Minibinder mutations against a Legionella BRCT domain-containing protein

Target, a BRCT domain-containing protein from Legionella: MPFYKRHKFKFDNLSSLEDVSNKFFYLSGNFIGKKKKDLAAEIESLGGKCQDLNKKPVVKPSQTDYLVIGGNGYVDPTHGKNYQKVAQWNEQNPSKKIPIIHQLHCEELLAKLSSTYRP

Starting binder: SRELLREIRETMRYLVRRKYSKKAILKYMFNIVKSMDLSKKSKDYIRKFIKKELPILQKEHEEEMKANQ

In silico complex, binder last:
């Protein structure tokens, strides 16, 4: 079980992603193992979308379904500008909150989608 | 603390199975330990435990991969 549940900041804990097709994931911060590009590719292989990793655009909450925080970033992400924009959006748009999830939780959820295919 | 050490071991095992490098696993685990509300002595013990256990878990995984070829 990944250690992300021991972070002081309480990331959202989702039971599943259900459907990744056409969902936009913003990948923020430094990722464990420099796997930001690999995770983006996995999301795209399932029909999802990610931001341009080379340009590093600031998050656009109105176009974002999930905020993913890299595991090598701050243990408390509240000082990050992408976090702050999404948190403000969530406060102003309680009916369409954007989940803020840890890198490892996102990887677990994507692995569950892959494991539902029994070879 | 037995529960904590078990969680640490299982987390490292998970990361090894996800093919993270030793360097990446150590960086993540030490960052989390640094943030814990524990004494310096306890943190030092946990860091030593991590350094000792990780190569064992990597060898365990290598043997699993050979058995499954």
């Amino acid at each position: 079980m990944p250690f992300y549940k021991r972070h002081k900041f309480k990331f959202d804990n989702l039971s599943s992603l259900e459907d990744v097709s056409n969902k936009f994931f913003y990948l923020s911060g430094n990722f464990i193992g420099k796997k930001k590009k690999d995770l983006a590719a996995e999301i795209e292989s399932l029909g999802g979308k990610c931001q341009d990793l080379n340009k590093k655009p600031v998050v656009k909450p109105s176009q974002t379904d999930y905020l993913v925080i890299g595991g090598n970033g701050y243990v408390d992400p509240t000082h990050g500008k992408n976090y702050q924009k999404v948190a403000q959006w969530n406060e102003q748009n309680p009916s369409k909150k954007i989940p803020i999830i840890h890198q490892l939780h996102c990887e677990e959820l994507l692995a569950k989608l892959s494991s539902t295919y029994r070879p | 603390s037995r529960e904590l050490l078990r969680e640490i071991r299982e987390t490292m095992r998970y990361l090894v199975r996800r093919k993270y490098s030793k360097k990446a696993i150590l960086k993540y685990m030490f960052n989390i330990v640094k943030s814990m509300d524990l004494s310096k002595k306890s943190k030092d013990y946990i860091r030593k435990f991590i350094k000792k256990e990780l190569p064992i878990l990597q060898k365990e995984h290598e043997e699993e991969m050979k058995a499954n070829q």

All structures and binding outcomes here were computed, and none was measured.

Trial 1. Entry for p.Leu4Ile/p.Thr11Trp/p.Met36Ile; relative to the starting binder, the initial reference, predicted binding deteriorated. All three original residues had touched target Phe3, and binder Thr11 had also hydrogen-bonded to the backbone of target Met1. Tryptophan may have crowded this spot, but the mutant could not be placed reliably enough to tell.

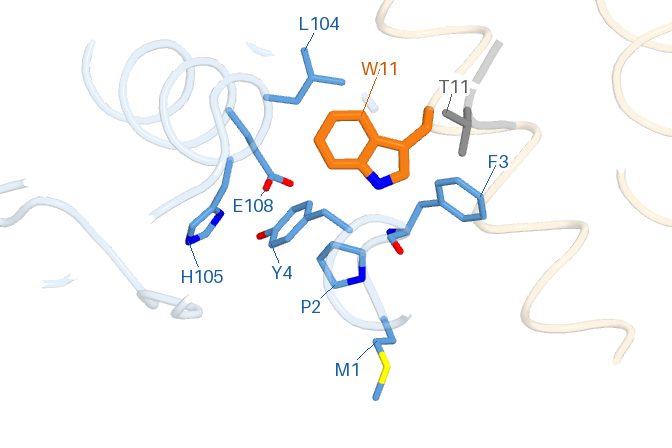
Binder p.Thr11Trp near target Met1, Pro2 and Phe3, with the old side chain gray, the new one orange and target residues blue. Here and below, any dashes link polar atoms that lie close in one sampled model; the text follows the consensus of the predictions, so the two can differ.

Trial 2. The binder bearing p.Thr11Ile/p.Tyr14Met/p.Tyr28Trp was predicted to engage the target less tightly than the reference. Binder Tyr28, on helix 2, had rested against target Phe3, Ile32, His102 and Leu104 and hydrogen-bonded to the Tyr4 backbone. A larger ring without the hydroxyl may have fitted poorly, though the pose was uncertain and the two helix 1 mutations also removed hydroxyls.

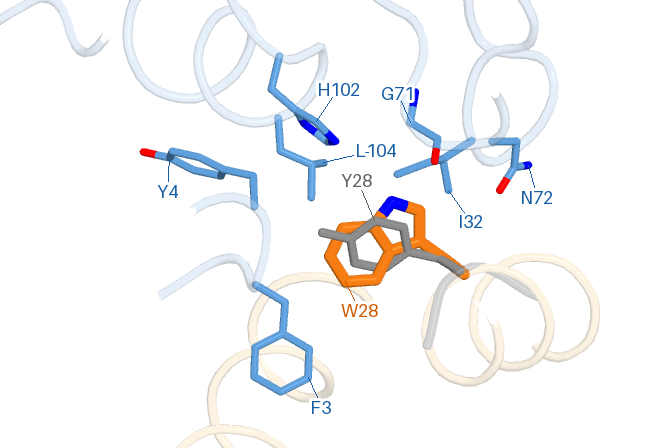
Binder p.Tyr28Trp, overlaid on the earlier pose, near target Phe3, Tyr4, Ile32 and Leu104.

Trial 3. Checked p.Leu4Ile/p.Glu10Trp/p.Arg18Gln in silico; it looked like a downgrade. Binder Arg18, in a loop, had formed a salt bridge with target Glu107, which neutral glutamine could not reproduce. Binder Glu10 had made no stable contact. The new contacts were unresolved, so the lost charge remained only a possible cause.

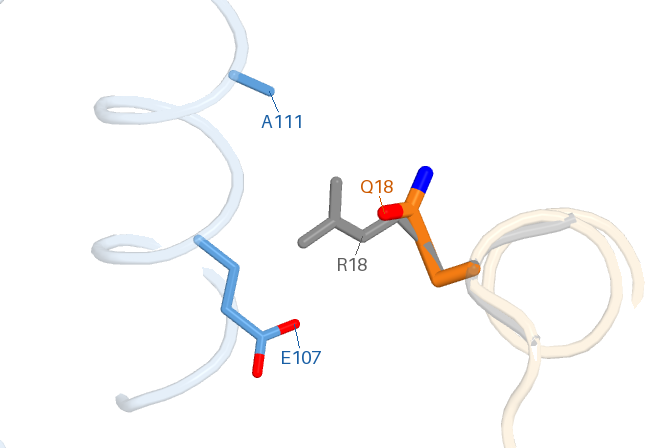
Binder p.Arg18Gln, overlaid on the earlier pose, near target Glu107 and Ala111.

Trial 4. Computed scoring of p.Arg18His placed it below the reference. Histidine is shorter than arginine and mostly neutral, so in this background it probably gave up the salt bridge to target Glu107 without an adequate replacement. No dependable pose emerged to confirm that.

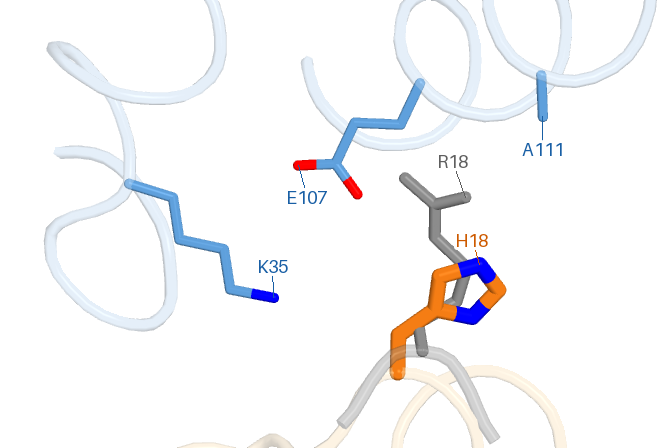
Binder p.Arg18His near target Lys35, Glu107 and Ala111.

Trial 5. Substitution set p.Leu4Glu/p.Thr11Gln/p.Tyr20Glu; predicted standing against the reference: underperformed it by far. The binder's loop residue Tyr20 had lain against target Ile32, Gly33 and Lys35 and hydrogen-bonded to Gln103 and Glu107. The mutant's placement was unclear, but acids replacing this ring and the leucine beside target Phe3 plausibly cost nonpolar packing at both sites.

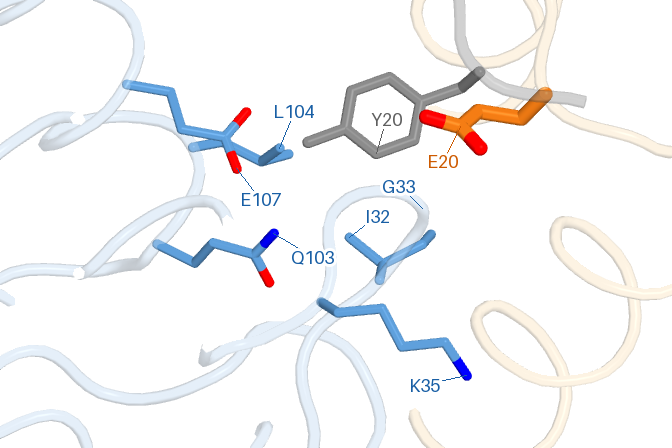
Binder p.Tyr20Glu near target Ile32, Lys35, Gln103 and Glu107.

Trial 6. The binder bearing p.Ile8Val/p.Tyr14Phe/p.Tyr20Glu was expected to engage the target less tightly than the reference. Binder Ile8 and Tyr14 had touched target Phe3 and Pro2, respectively. Their replacements were conservative, making an acid near target Glu107 the likelier problem, although it was not isolated and the pose was unreliable.

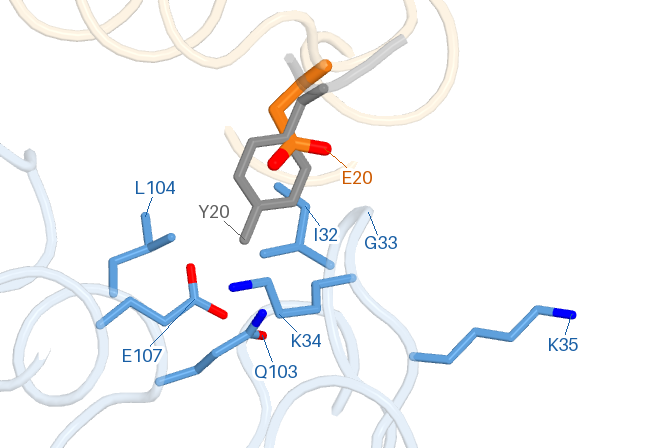
Binder p.Tyr20Glu near target Gly33, Lys34, Lys35 and Glu107.

Trial 7. Entry for p.Thr11Asp/p.Lys27Gln/p.Glu63Lys; relative to the reference, modelled binding deteriorated. Binder Thr11 had contacted the target's first three residues and binder Lys27 had touched target Asn72, while Glu63, on binder helix 3, had no lasting partner. Without a trustworthy pose, the contacts did not explain the loss.

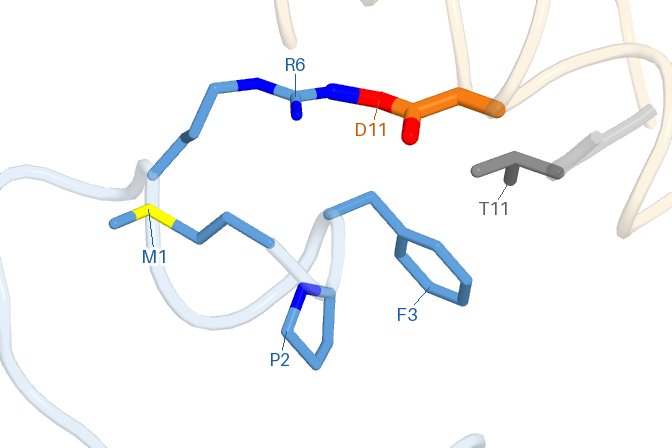
Binder p.Thr11Asp near target Met1, Pro2, Phe3 and Arg6.

Trial 8. Checked p.Tyr14His in silico; it looked like a downgrade. Binder Tyr14 had leaned on target Pro2, and aromatic rings often pair well with proline. The smaller, more polar histidine may have covered it less well, though its position was not established.

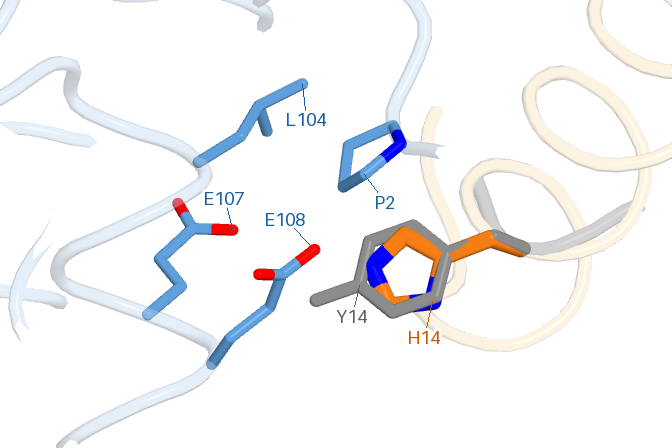
Binder p.Tyr14His near target Pro2, Leu104 and Glu108.

Trial 9. Computed scoring of p.Ile8Glu/p.Ala24Leu/p.Met36Phe placed it below the reference. Binder Ile8 and Met36 had both contacted target Phe3, while binder Ala24 had grazed target Ile32 and Gly33. Either the new charge or the added bulk could have interfered; the pose was too uncertain to distinguish them.

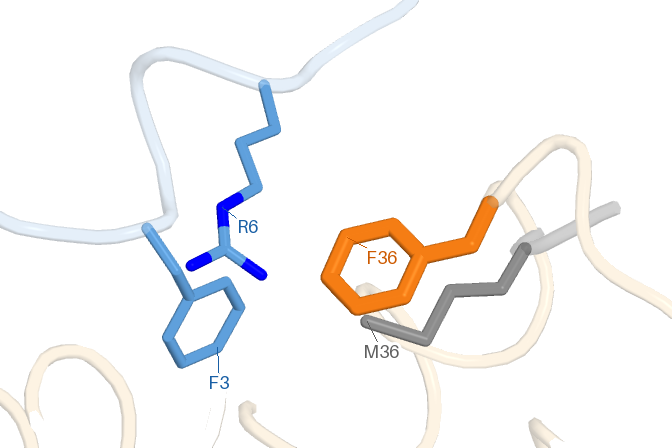
Binder p.Met36Phe near target Phe3 and Arg6.

Trial 10. Substitution set p.Thr11Asp/p.Tyr14His/p.Ser35Gln; predicted standing against the reference: outperformed it. Binder Ser35, on helix 2, had only touched target Val75, whereas the longer glutamine hydrogen-bonded to the target backbone at Gly73 and Val75 and lay against Tyr74 and Val75. Binder Asn31 also gained a bond to target Gly73. Binder Asp11 bonded to the backbone of target Phe3 instead of Met1, and binder His14 held no stable contact. Since the other two mutations had appeared in losing trials, Gln35 seemed the likeliest contributor, though it was not isolated. This design became the reference.

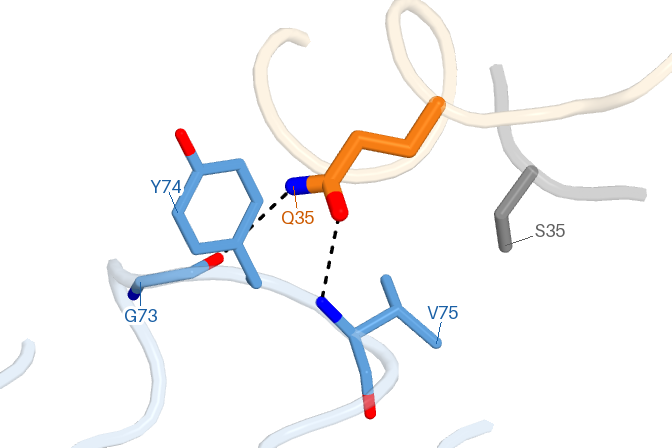
Binder p.Ser35Gln near target Gly73, Tyr74 and Val75.

Trial 11. Entry for p.Leu15Val; relative to the reference, predicted binding improved. On binder helix 1, leucine had pressed against target Leu104, which valine only brushed. Binder His14 now reached target Pro2, and binder Arg18 hydrogen-bonded to the target's Leu104 backbone, although some packing on target Phe3 was lost. The smaller side chain may have let its neighbours settle closer. The mutation was carried forward.

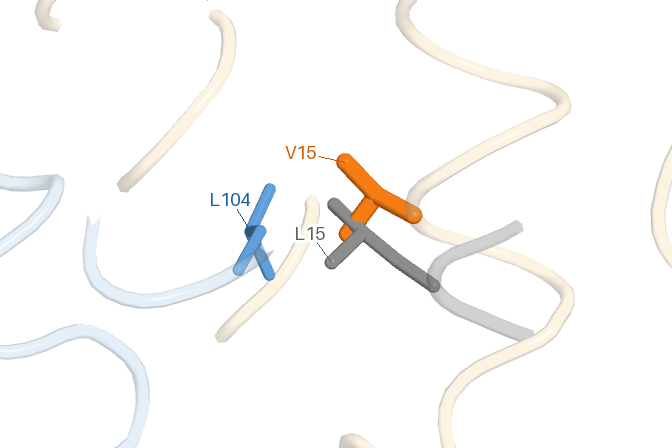
Binder p.Leu15Val beside target Leu104.

Trial 12. The binder bearing p.Glu10Ile/p.Arg18His/p.Lys19Asn was predicted to engage the target about as tightly as the reference. Binder His18 traded arginine's bond to the target's Leu104 backbone for hydrogen bonds to Glu107 and Glu108, while binder Ile10 and Asn19 found no stable partners. The pose shifted, and binder Asp11 lost its bond to target Phe3, perhaps offsetting the gain. The reference was retained.

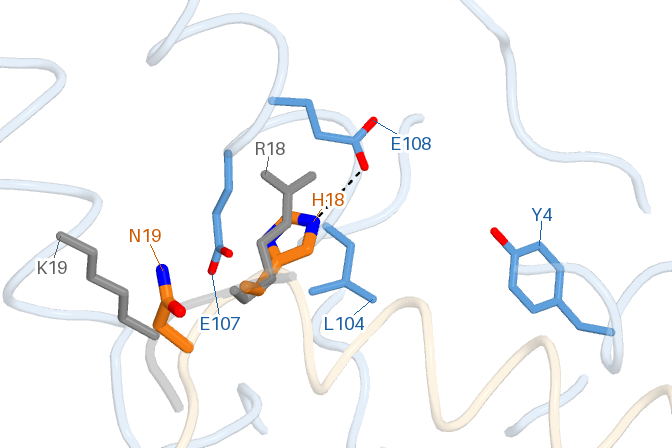
Binder p.Arg18His/p.Lys19Asn near target Leu104, Glu107 and Glu108.

Trial 13. Checked p.Arg18His/p.Lys27Gln in silico; it looked like an upgrade. Binder His18 again hydrogen-bonded to target Glu107 and Glu108, this time with the binder's Asp11 bond intact. Binder His14 gained a bond to target Glu108, and binder Tyr28 and Ile32 gained packing on target Phe3. Binder Gln27, like lysine, only skimmed target Asn72. The contrast with trial 4 suggested that histidine's value depended on its surroundings, though neither mutation was isolated here. Both entered the reference.

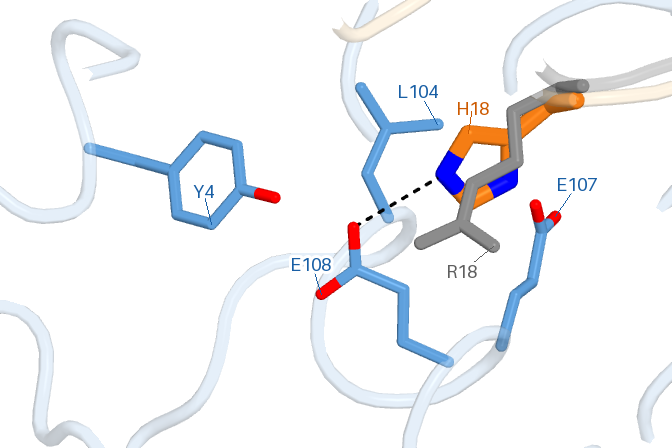
Binder p.Arg18His near target Tyr4, Leu104, Glu107 and Glu108.

Trial 14. Computed scoring of p.Ile8Lys/p.Glu10Ile/p.Arg13Lys placed it above the reference. Binder Glu10 had scarcely reached target Met1, whereas isoleucine settled against it, a reasonable nonpolar pairing. Binder positions 8 and 13 had no persistent target contact before or after. The new packing offered a possible explanation, and all three helix 1 mutations were kept.

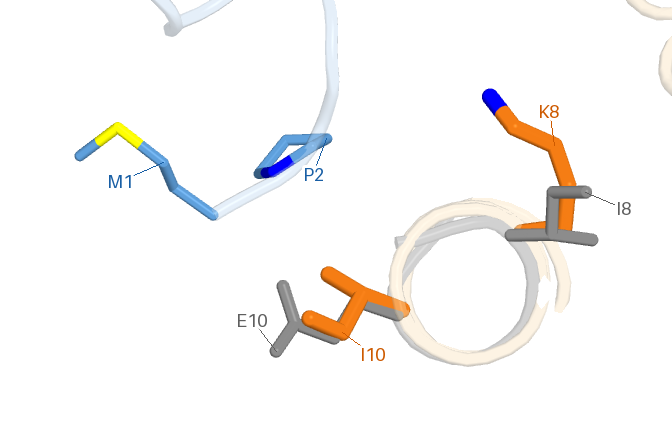
Binder p.Ile8Lys/p.Glu10Ile with target Met1 and Pro2.

Trial 15. Substitution set p.His18Arg/p.Gln35Ile/p.Met65Glu; predicted standing against the reference: underperformed it by a wide margin. Binder Ile35 touched target His7 and Val75 but lacked glutamine's backbone bonds, and binder Asn31 and Tyr20 lost bonds to target Gly73 and Gln103, respectively. Binder Arg18 formed a salt bridge with target Glu107, apparently too little to compensate. Binder position 65 remained without a stable contact.

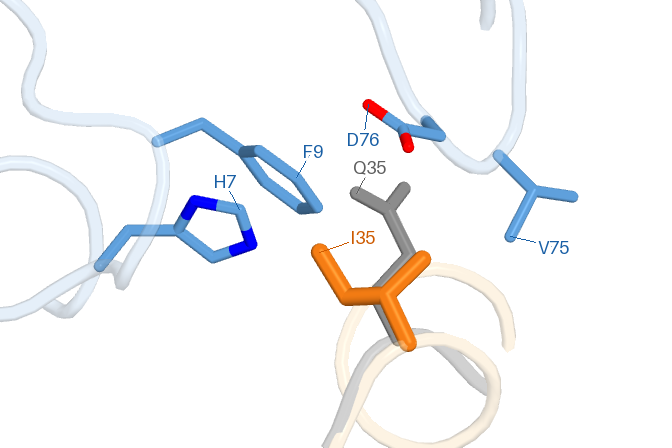
Binder p.Gln35Ile near target His7 and Val75, with the old binder overlaid on the new pose.

Trial 16. Entry for p.His14Tyr/p.Val15Leu/p.His18Arg; relative to the reference, predicted binding deteriorated sharply. The restored starting residues looked well paired: binder Tyr14 hydrogen-bonded to target Glu108, and binder Arg18 formed salt bridges with target Glu107 and Glu108. However, binder Tyr14 and Leu15 both touched target Leu104, while binder Tyr28 lost contact with it. Crowding was possible, but the contacts did not fully explain so large a drop.

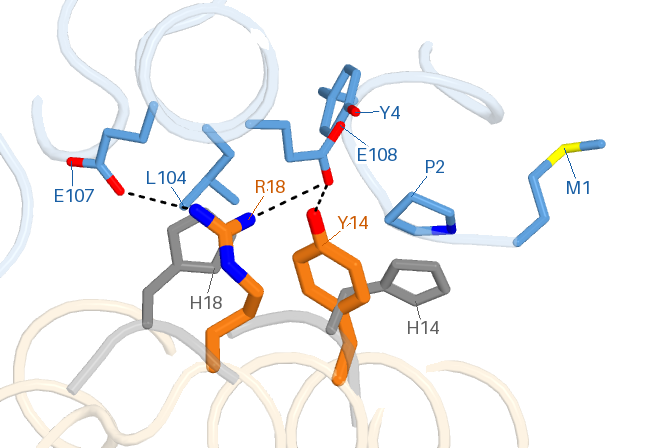
Binder p.His14Tyr/p.His18Arg near target Pro2, Leu104, Glu107 and Glu108.

Trial 17. The binder bearing p.Gln35Phe was predicted to engage the target far less tightly than the reference. Phenylalanine kept the packing on target Tyr74 and Val75 but lost the backbone bonds to Gly73 and Val75, and binder Asn31 lost its bond to target Asn72. This single mutation suggested that packing alone could not replace hydrogen bonding along this target loop.

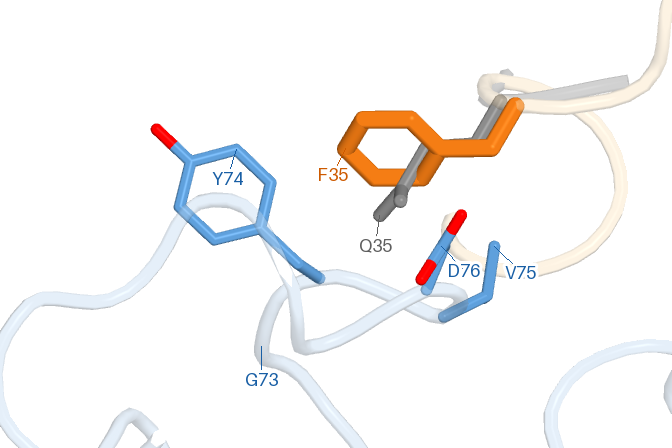
Binder p.Gln35Phe near target Gly73, Tyr74, Val75 and Asp76.

The best design came from trial 14, with a confidently modelled interface and predicted binding far better than at the start: SRELLREKRIDMKHVVRHKYSKKAILQYMFNIVKQMDLSKKSKDYIRKFIKKELPILQKEHEEEMKANQ

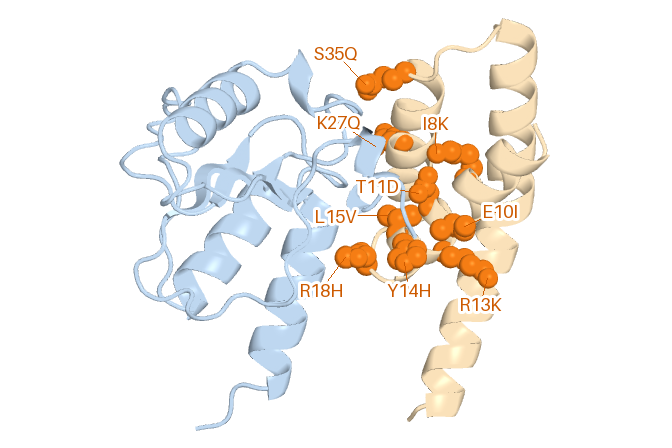
The final complex, with the target pale blue, the binder pale orange and side chains that differ from the start as orange spheres.

The predictions favored amide side chains at binder positions 31 and 35, hydrogen-bonding to the target backbone between Asn72 and Val75. Around target Leu104, Glu107 and Glu108, they favored a small nonpolar Val15 on the binder and, in the later background, a hydrogen-bonding His18. Binder Tyr20 and Tyr28 supplied aromatic packing on target Ile32, with Tyr20 also bonding to target Gln103 and Glu107. At the target's N-terminus, binder Ile10, His14 and Ile32 covered target Met1, Pro2 and Phe3, respectively, while binder Asp11 bonded to the target's Phe3 backbone and binder Glu7 paired with target Arg6.

The predictions most clearly disfavored a hydrophobic replacement for binder Gln35. They also went against sets placing an acid at binder position 20, and against restoring the larger residues at positions 14, 15 and 18 together. Histidine at 14 or 18 fared worse on its own in the starting binder, so each was supported only in combination with other mutations.